Student: The target is a NIPSNAP family containing protein from Actinomycetes: MLYEVREYMVIPGRLSTVIELFNEVTLGLFAKHEMDLVHIGRTWIGQESLNELVYTMRFNDLAEMESKWTAFLQDPEWIAAITAKEADGPLYQSIRRRLLDPGPFDVKAG
The starting nanobody is: QVQLVESGGGLVRPGGSLRLSCAASGSLESLFLVGWYRQAPGKQRELVARITSNGDTYYADSVKGRFTISRDNAKNAVYLQMNSLKPEDTAVYYCNAWPLSGDEDYYWGQGTQVTVSS

Folding the sequences together gives this model.
Amino acid sequence: MLYEVREYMVIPGRLSTVIELFNEVTLGLFAKHEMDLVHIGRTWIGQESLNELVYTMRFNDLAEMESKWTAFLQDPEWIAAITAKEADGPLYQSIRRRLLDPGPFDVKAG
Amino acid sequence: QVQLVESGGGLVRPGGSLRLSCAASGSLESLFLVGWYRQAPGKQRELVARITSNGDTYYADSVKGRFTISRDNAKNAVYLQMNSLKPEDTAVYYCNAWPLSGDEDYYWGQGTQVTVSS
């Protein structure tokens, strides 16, 4: 079990377009490719407030993560959507990711 | 870490041709969507052409039939062949890439100037 945290720093003025892309296409494609979205949100308070979105994906292992991201990135629906949204310029300044394992912490279910 | 370096820009007369190259400092096979944007003075960057790892291509309407994007994994490069150039193609051209599985940033080149002028 591993978690992937993704941080999308959005080019100023493009955040509403990114939200449309996720709501109209990306979230449905996560479901189509059985990608387990743990949470997603826009950074409200912090260094990149209202200019960054952050989400976490859960995978069984590295092989599953690579396979599912490859299938997602090759999906013609995603390619068409991102290409259309970026016709007038890129959406992101940067995209960062972290891979977290669930140990060594004993987090009790509430 | 992948760096993208553009080359092949220059001054050309209307109707002329140029070939831009985008060389990757890492394996191009780890880059999924590679493409070219351009930015004219005082304008926003616009997407010109894009190629997938499978070789599928996309072109802006303004360049269809005149520009051709291709990739050569053996040379670790993506090319933009620009034919029938017009003054409105004058811009700085930027290579851009989506990593396939990287834990690194979305990649940009530094740009190469294309000037179409009589």

Tutor: All structures and effects here are computed predictions, with no lab measurement behind them.

Student: Numbering each chain sequentially, round one makes L33P and R50V. The binder's Leu33, in CDR1, rests against target Trp78 and Ile79. Its Arg50, in CDR2, hydrogen-bonds to target Thr83 and forms a salt bridge with Glu86. Does this variant hold on more tightly?

Tutor: Seemingly not; its predicted grip loosens drastically, and no reliable pose emerges. Valine cannot replace arginine's polar bonds, and proline may distort CDR1, so either could be responsible.

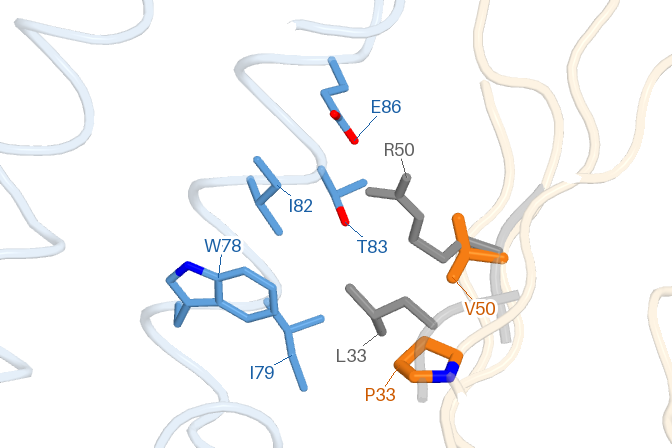
L33P and R50V laid onto the earlier pose near Trp78, Ile79, Thr83 and Glu86, with old side chains gray, new ones orange and target residues blue. In every panel, a dashed line is a polar contact in that particular model; only those that persist from model to model count as bonds in the text.

Student: Next come W98Y and E104S in CDR3. Trp98 lies against target Trp78, Ile82, Tyr92 and Ile95, while Glu104 grazes Ile95. Does this bind more tightly than the running best?

Tutor: Yes, it is predicted to, and both mutations carry forward. Tyr98 keeps the Trp78 contact and hydrogen-bonds to target Glu86, while Ser104 brushes Ile95 and Arg97. A smaller ring may fit better, though the serine could also contribute.

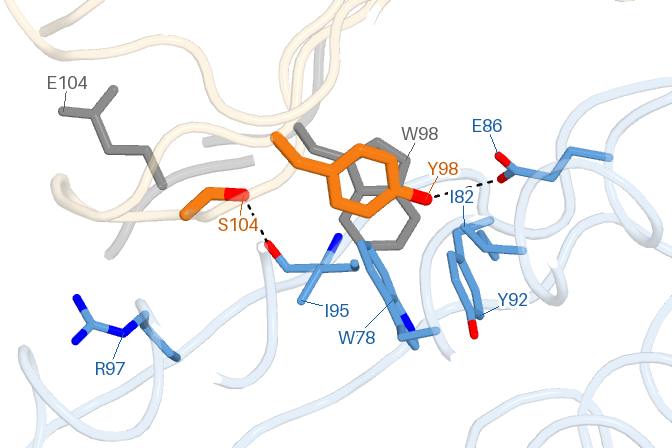
W98Y and E104S near Trp78, Glu86, Ile95 and Arg97.

Student: Now Y58K with Y98L. Tyr58, in CDR2, leans on target Thr83, and Tyr98 meets Trp78 and Glu86. Would binding be weaker or stronger?

Tutor: Much weaker, the prediction says, with no dependable pose. Two aromatic contacts go at once, and either might matter.

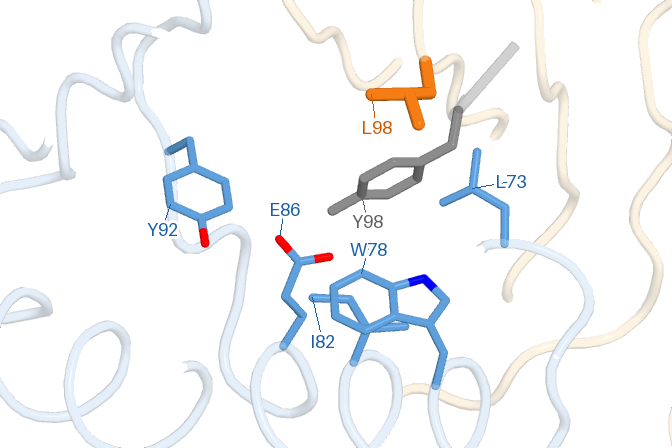
Y98L near Trp78, Ile82 and Glu86.

Student: Y98S alone replaces that same tyrosine beside target Trp78 and Glu86. Should it be avoided?

Tutor: Yes, predicted binding drops. Ser98 makes no lasting contact, presumably being too short to reach either residue.

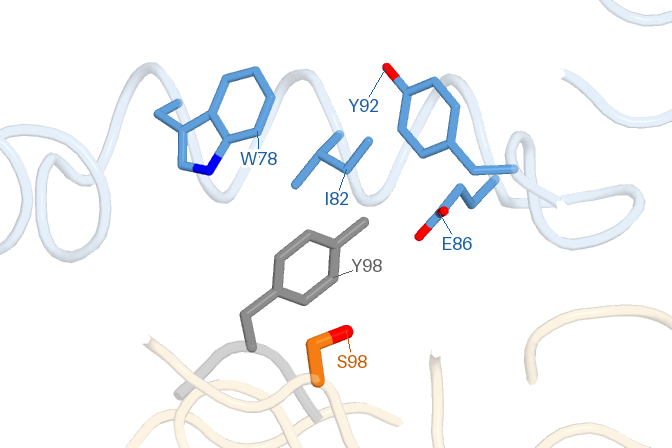
Y98S near Trp78 and Glu86.

Student: Take T52W and D105Q. Thr52, in CDR2, touches target Ile79, and Asp105, in CDR3, forms salt bridges with target Arg6 and Arg97. Gain, loss or no change?

Tutor: A large predicted loss. Trp52 still touches Ile79, and Gln105 trades the salt bridges for packing and a backbone hydrogen bond with target Ile95. The binder's Leu47 loses Glu86 and its Tyr98 loses Trp78. The bulky tryptophan may shift the fit, but its effect is not isolated.

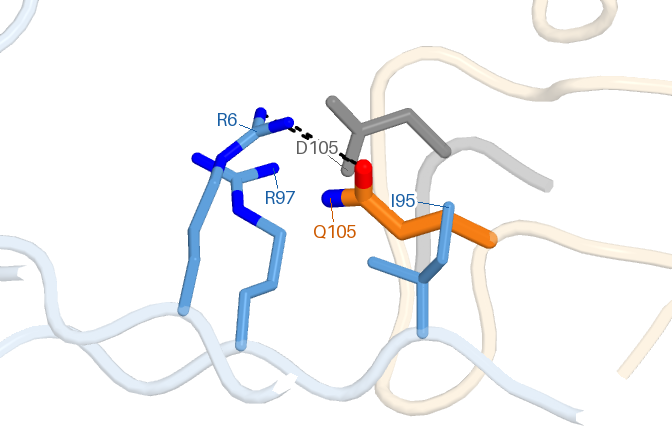
D105Q near Arg6, Ile95 and Arg97.

Student: R50H with D105Y replaces the arginine bonded to target Thr83 and Glu86, and the aspartate paired with Arg6 and Arg97. Does the variant hold on more tightly?

Tutor: Seemingly not; the modelled grip is far looser and the pose uncertain. Histidine is shorter and mostly uncharged, and tyrosine may crowd its site.

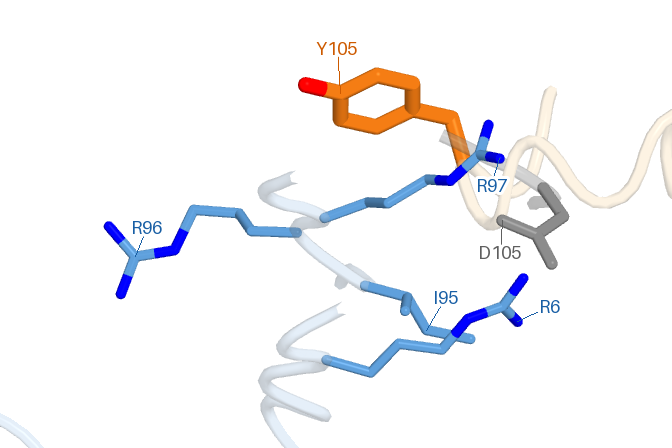
D105Y near Arg6, Ile95 and Arg97.

Student: D105A alone changes the aspartate that pairs with target Arg6 and Arg97. Does it bind more tightly than the running best?

Tutor: Yes, far more tightly in the prediction, so it stays. Ala105 nestles against target Ile95 and pairs with its backbone, while the binder's Asp103 pairs with the backbone of Arg97. The binder's Tyr106 gives up its bond to Glu86 but gains Gln93 and the Tyr92 backbone. Alanine probably lets CDR3 settle along this strand, outweighing the lost salt bridges. Gln105 also paired with Ile95, which adds to the suspicion about T52W.

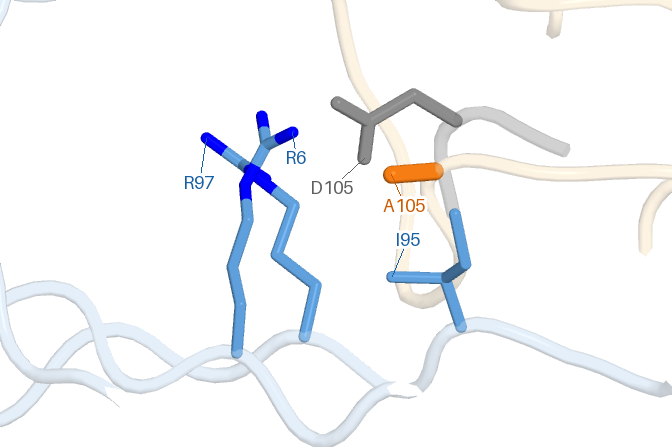
D105A near Arg6, Ile95 and Arg97.

Student: Consider F32I and A105S. Phe32, in CDR1, covers target Thr70, Leu73 and Gln74, and Ala105 holds Ile95. Weaker or stronger?

Tutor: Weaker, most likely. Ile32 misses Thr70, Ser105 only skims Ile95, and the backbone bonds to Ile95 and Arg97 disappear. Reduced helix coverage or looser strand pairing could explain it.

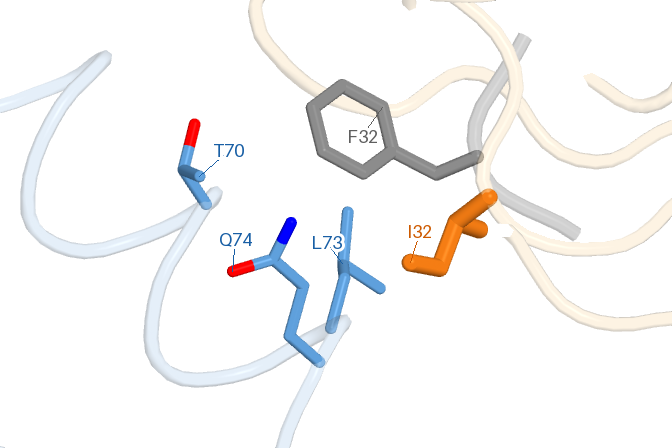
F32I near Thr70, Leu73 and Gln74.

Student: L33K changes the leucine resting on target Trp78. Should it be avoided?

Tutor: Yes, computed binding falls steeply, and no trustworthy pose remains. A charge is probably costly against this hydrophobic patch.

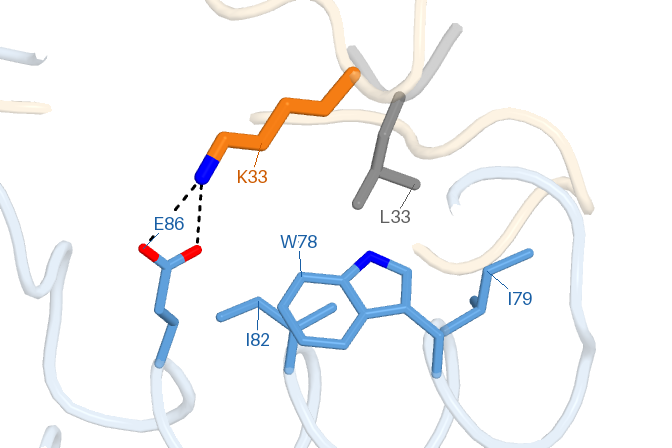
L33K near Trp78, Ile79 and Ile82.

Student: Y98R replaces the tyrosine that now contacts target Trp78 and Ile82 and bonds to Glu86. Gain, loss or no change?

Tutor: A predicted loss. Arg98 forms a salt bridge with Glu86 but loses the ring's packing. The binder's Leu33 also leaves Trp78, and its Tyr37 stops bonding to Glu86. Charge pairing apparently cannot replace the hydrophobic fit.

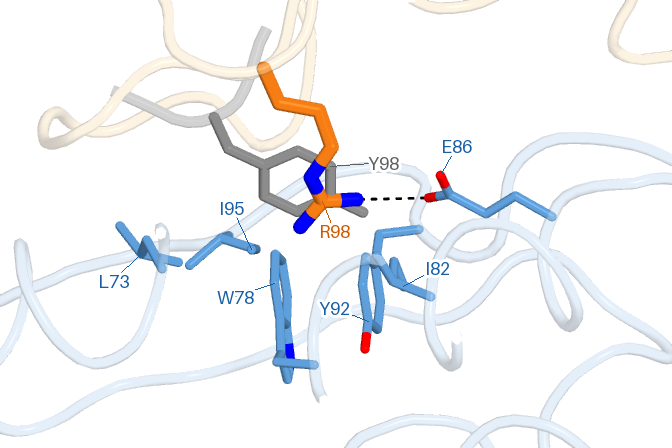
Y98R near Trp78, Ile82 and Glu86.

Student: Next are L33N and D103Y. Leu33 sits on target Trp78, and Asp103, in CDR3, pairs with the Arg97 backbone. Does this variant grip more tightly?

Tutor: Seemingly not; the modelled grip loosens. Asn33 swaps Trp78 for a hydrogen bond to the target's Leu73 backbone, and Tyr103 only grazes Arg97. Either lost contact could account for it.

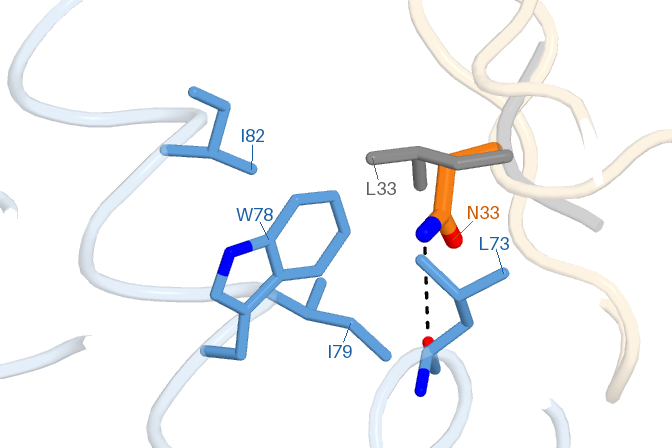
L33N near Leu73, Trp78 and Ile79.

Student: And Y58N with D103W? Tyr58 leans on target Thr83, and Asp103 has that backbone bond to Arg97. Is binding tighter than in the running best?

Tutor: No, it is predicted to be weaker. Asn58 still touches Thr83, but Trp103 merely brushes Arg96 and Arg97, and the binder's Ser53 loses its bond to Gln74. Large rings at 103 may disrupt backbone pairing, though neither appears alone.

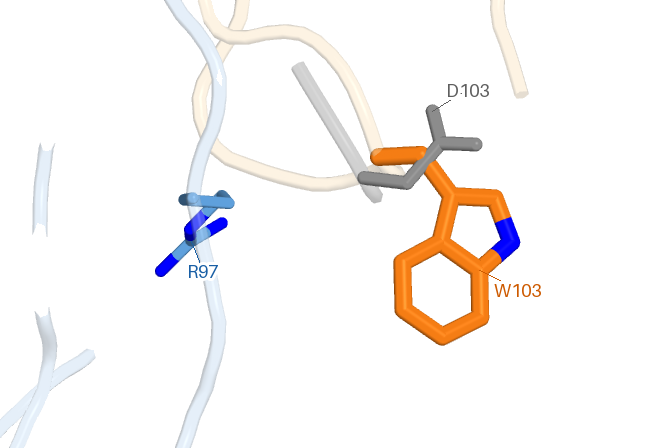
D103W near Arg97.

Student: P99G and S101R are both in CDR3. Pro99 lightly touches target Leu73, and Ser101 lightly touches Arg97. Would binding be weaker or stronger?

Tutor: Stronger, most likely, and both join the running best. Arg101 forms a salt bridge with target Glu66 and a backbone hydrogen bond to Arg97. Gly99 makes little contact, but the binder's Leu100 gains Thr70 and Leu73, and Tyr98 gains Ile95. The charge pair, a more flexible loop or both may help.

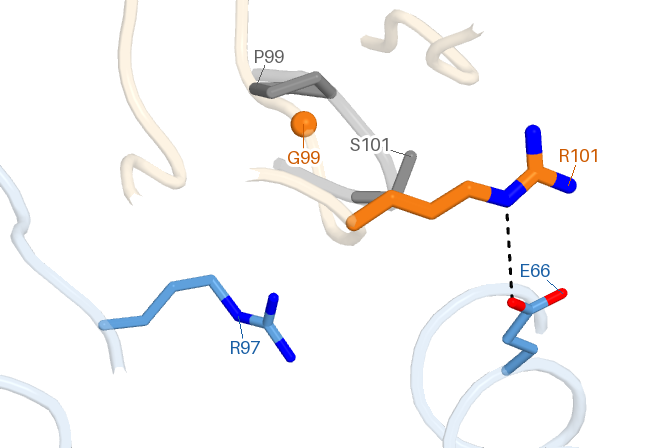
S101R and P99G, with Glu66 and Arg97 drawn.

Student: Y98F changes the tyrosine now lying against target Trp78, Tyr92 and Ile95 and bonded to Glu86. Should it be avoided?

Tutor: Not necessarily; it is predicted to be neutral, and tyrosine stays. Phe98 loses the hydrogen bond but keeps the packing and adds Ile82. The ring seems to matter more than the hydroxyl.

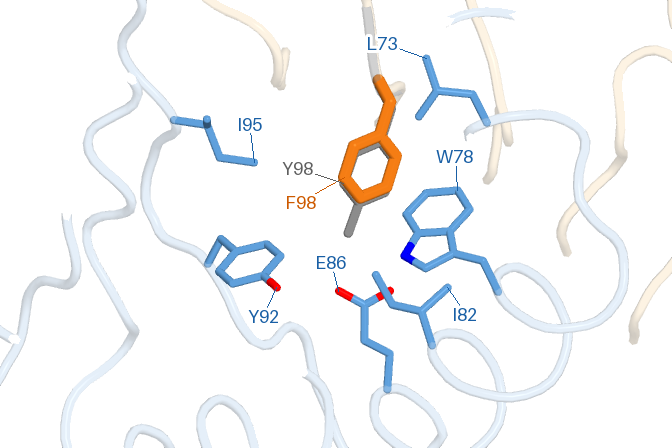
Y98F near Trp78, Ile82, Tyr92 and Ile95.

Student: Y98N with A105G alters that same tyrosine and the alanine paired with target Ile95. Gain, loss or no change?

Tutor: A large computed loss. Asn98 scarcely reaches Trp78, and Gly105 leaves Ile95 and just brushes Arg97. Both the hydrophobic packing and the strand pairing suffer, and each plausibly contributes.

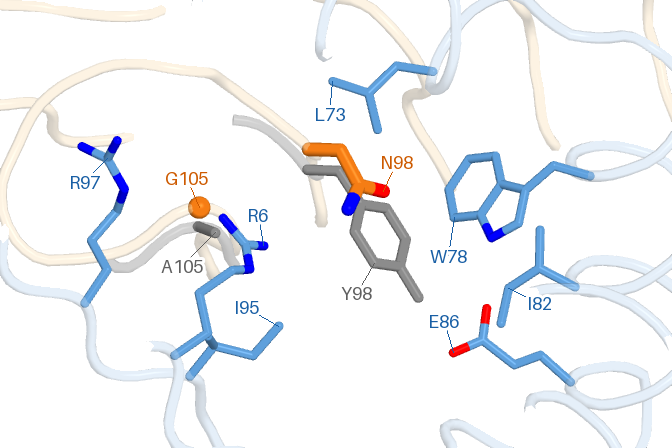
Y98N and A105G near Trp78, Glu86, Ile95 and Arg97.

Student: Now F32Y and G99F. Phe32 covers target Thr70, Leu73 and Gln74, while Gly99 grazes Arg6 and Leu73. Does this variant hold on more tightly?

Tutor: Seemingly not; its predicted grip loosens. Tyr32 hydrogen-bonds to Thr70 but leaves Gln74, and Phe99 finds no stable contact. The binder's Tyr98 loses Glu86, Tyr92 and Ile95, perhaps because its bulky neighbor reshapes the loop, though F32Y may share the blame.

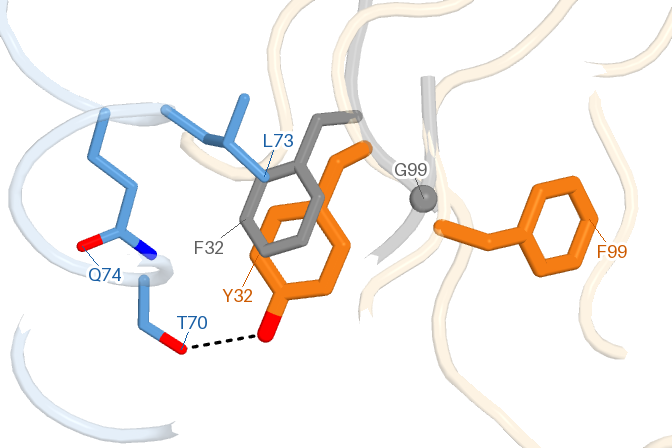
F32Y and G99F near Thr70, Leu73 and Gln74.

Student: Which design is best overall?

Tutor: The one carrying W98Y, P99G, S101R, E104S and D105A, predicted to bind far better than the start: QVQLVESGGGLVRPGGSLRLSCAASGSLESLFLVGWYRQAPGKQRELVARITSNGDTYYADSVKGRFTISRDNAKNAVYLQMNSLKPEDTAVYYCNAYGLRGDSAYYWGQGTQVTVSS

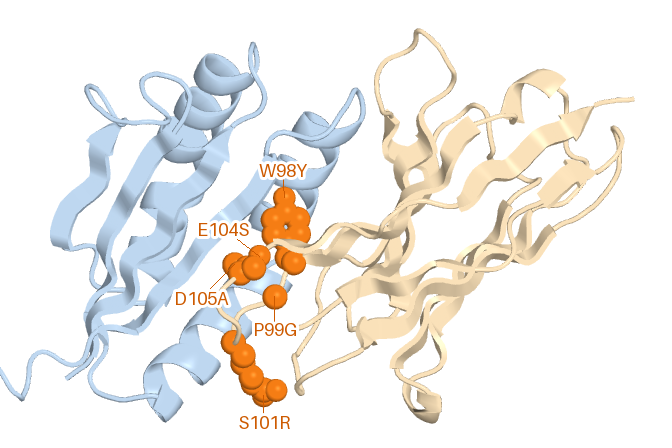
The final complex, with the target pale blue, the binder pale orange and the changed side chains as orange spheres.

Student: What does this target want from a binder?

Tutor: The predictions favor tyrosine or phenylalanine at binder position 98, against target Trp78, Tyr92 and Ile95, and hydrophobic Leu33 against Trp78 and Ile79. They favor alanine at 105, with CDR3 pairing along the target backbone at Ile95 and Arg97. Gly99 with Arg101, which reaches target Glu66, is favored as a pair.

The best model also keeps Phe32 and Leu100 on the helix around target Thr70 and Leu73, Arg50 and Tyr37 bonded to Glu86, and Tyr58 on Thr83, though none of these is changed on its own.

The predictions disfavor lysine at 33, serine or arginine at 98, and aspartate at 105 despite its salt bridges. With less certainty, since they come in paired mutations, they also advise against replacing Arg50 or putting bulky rings at 52, 99 or 103.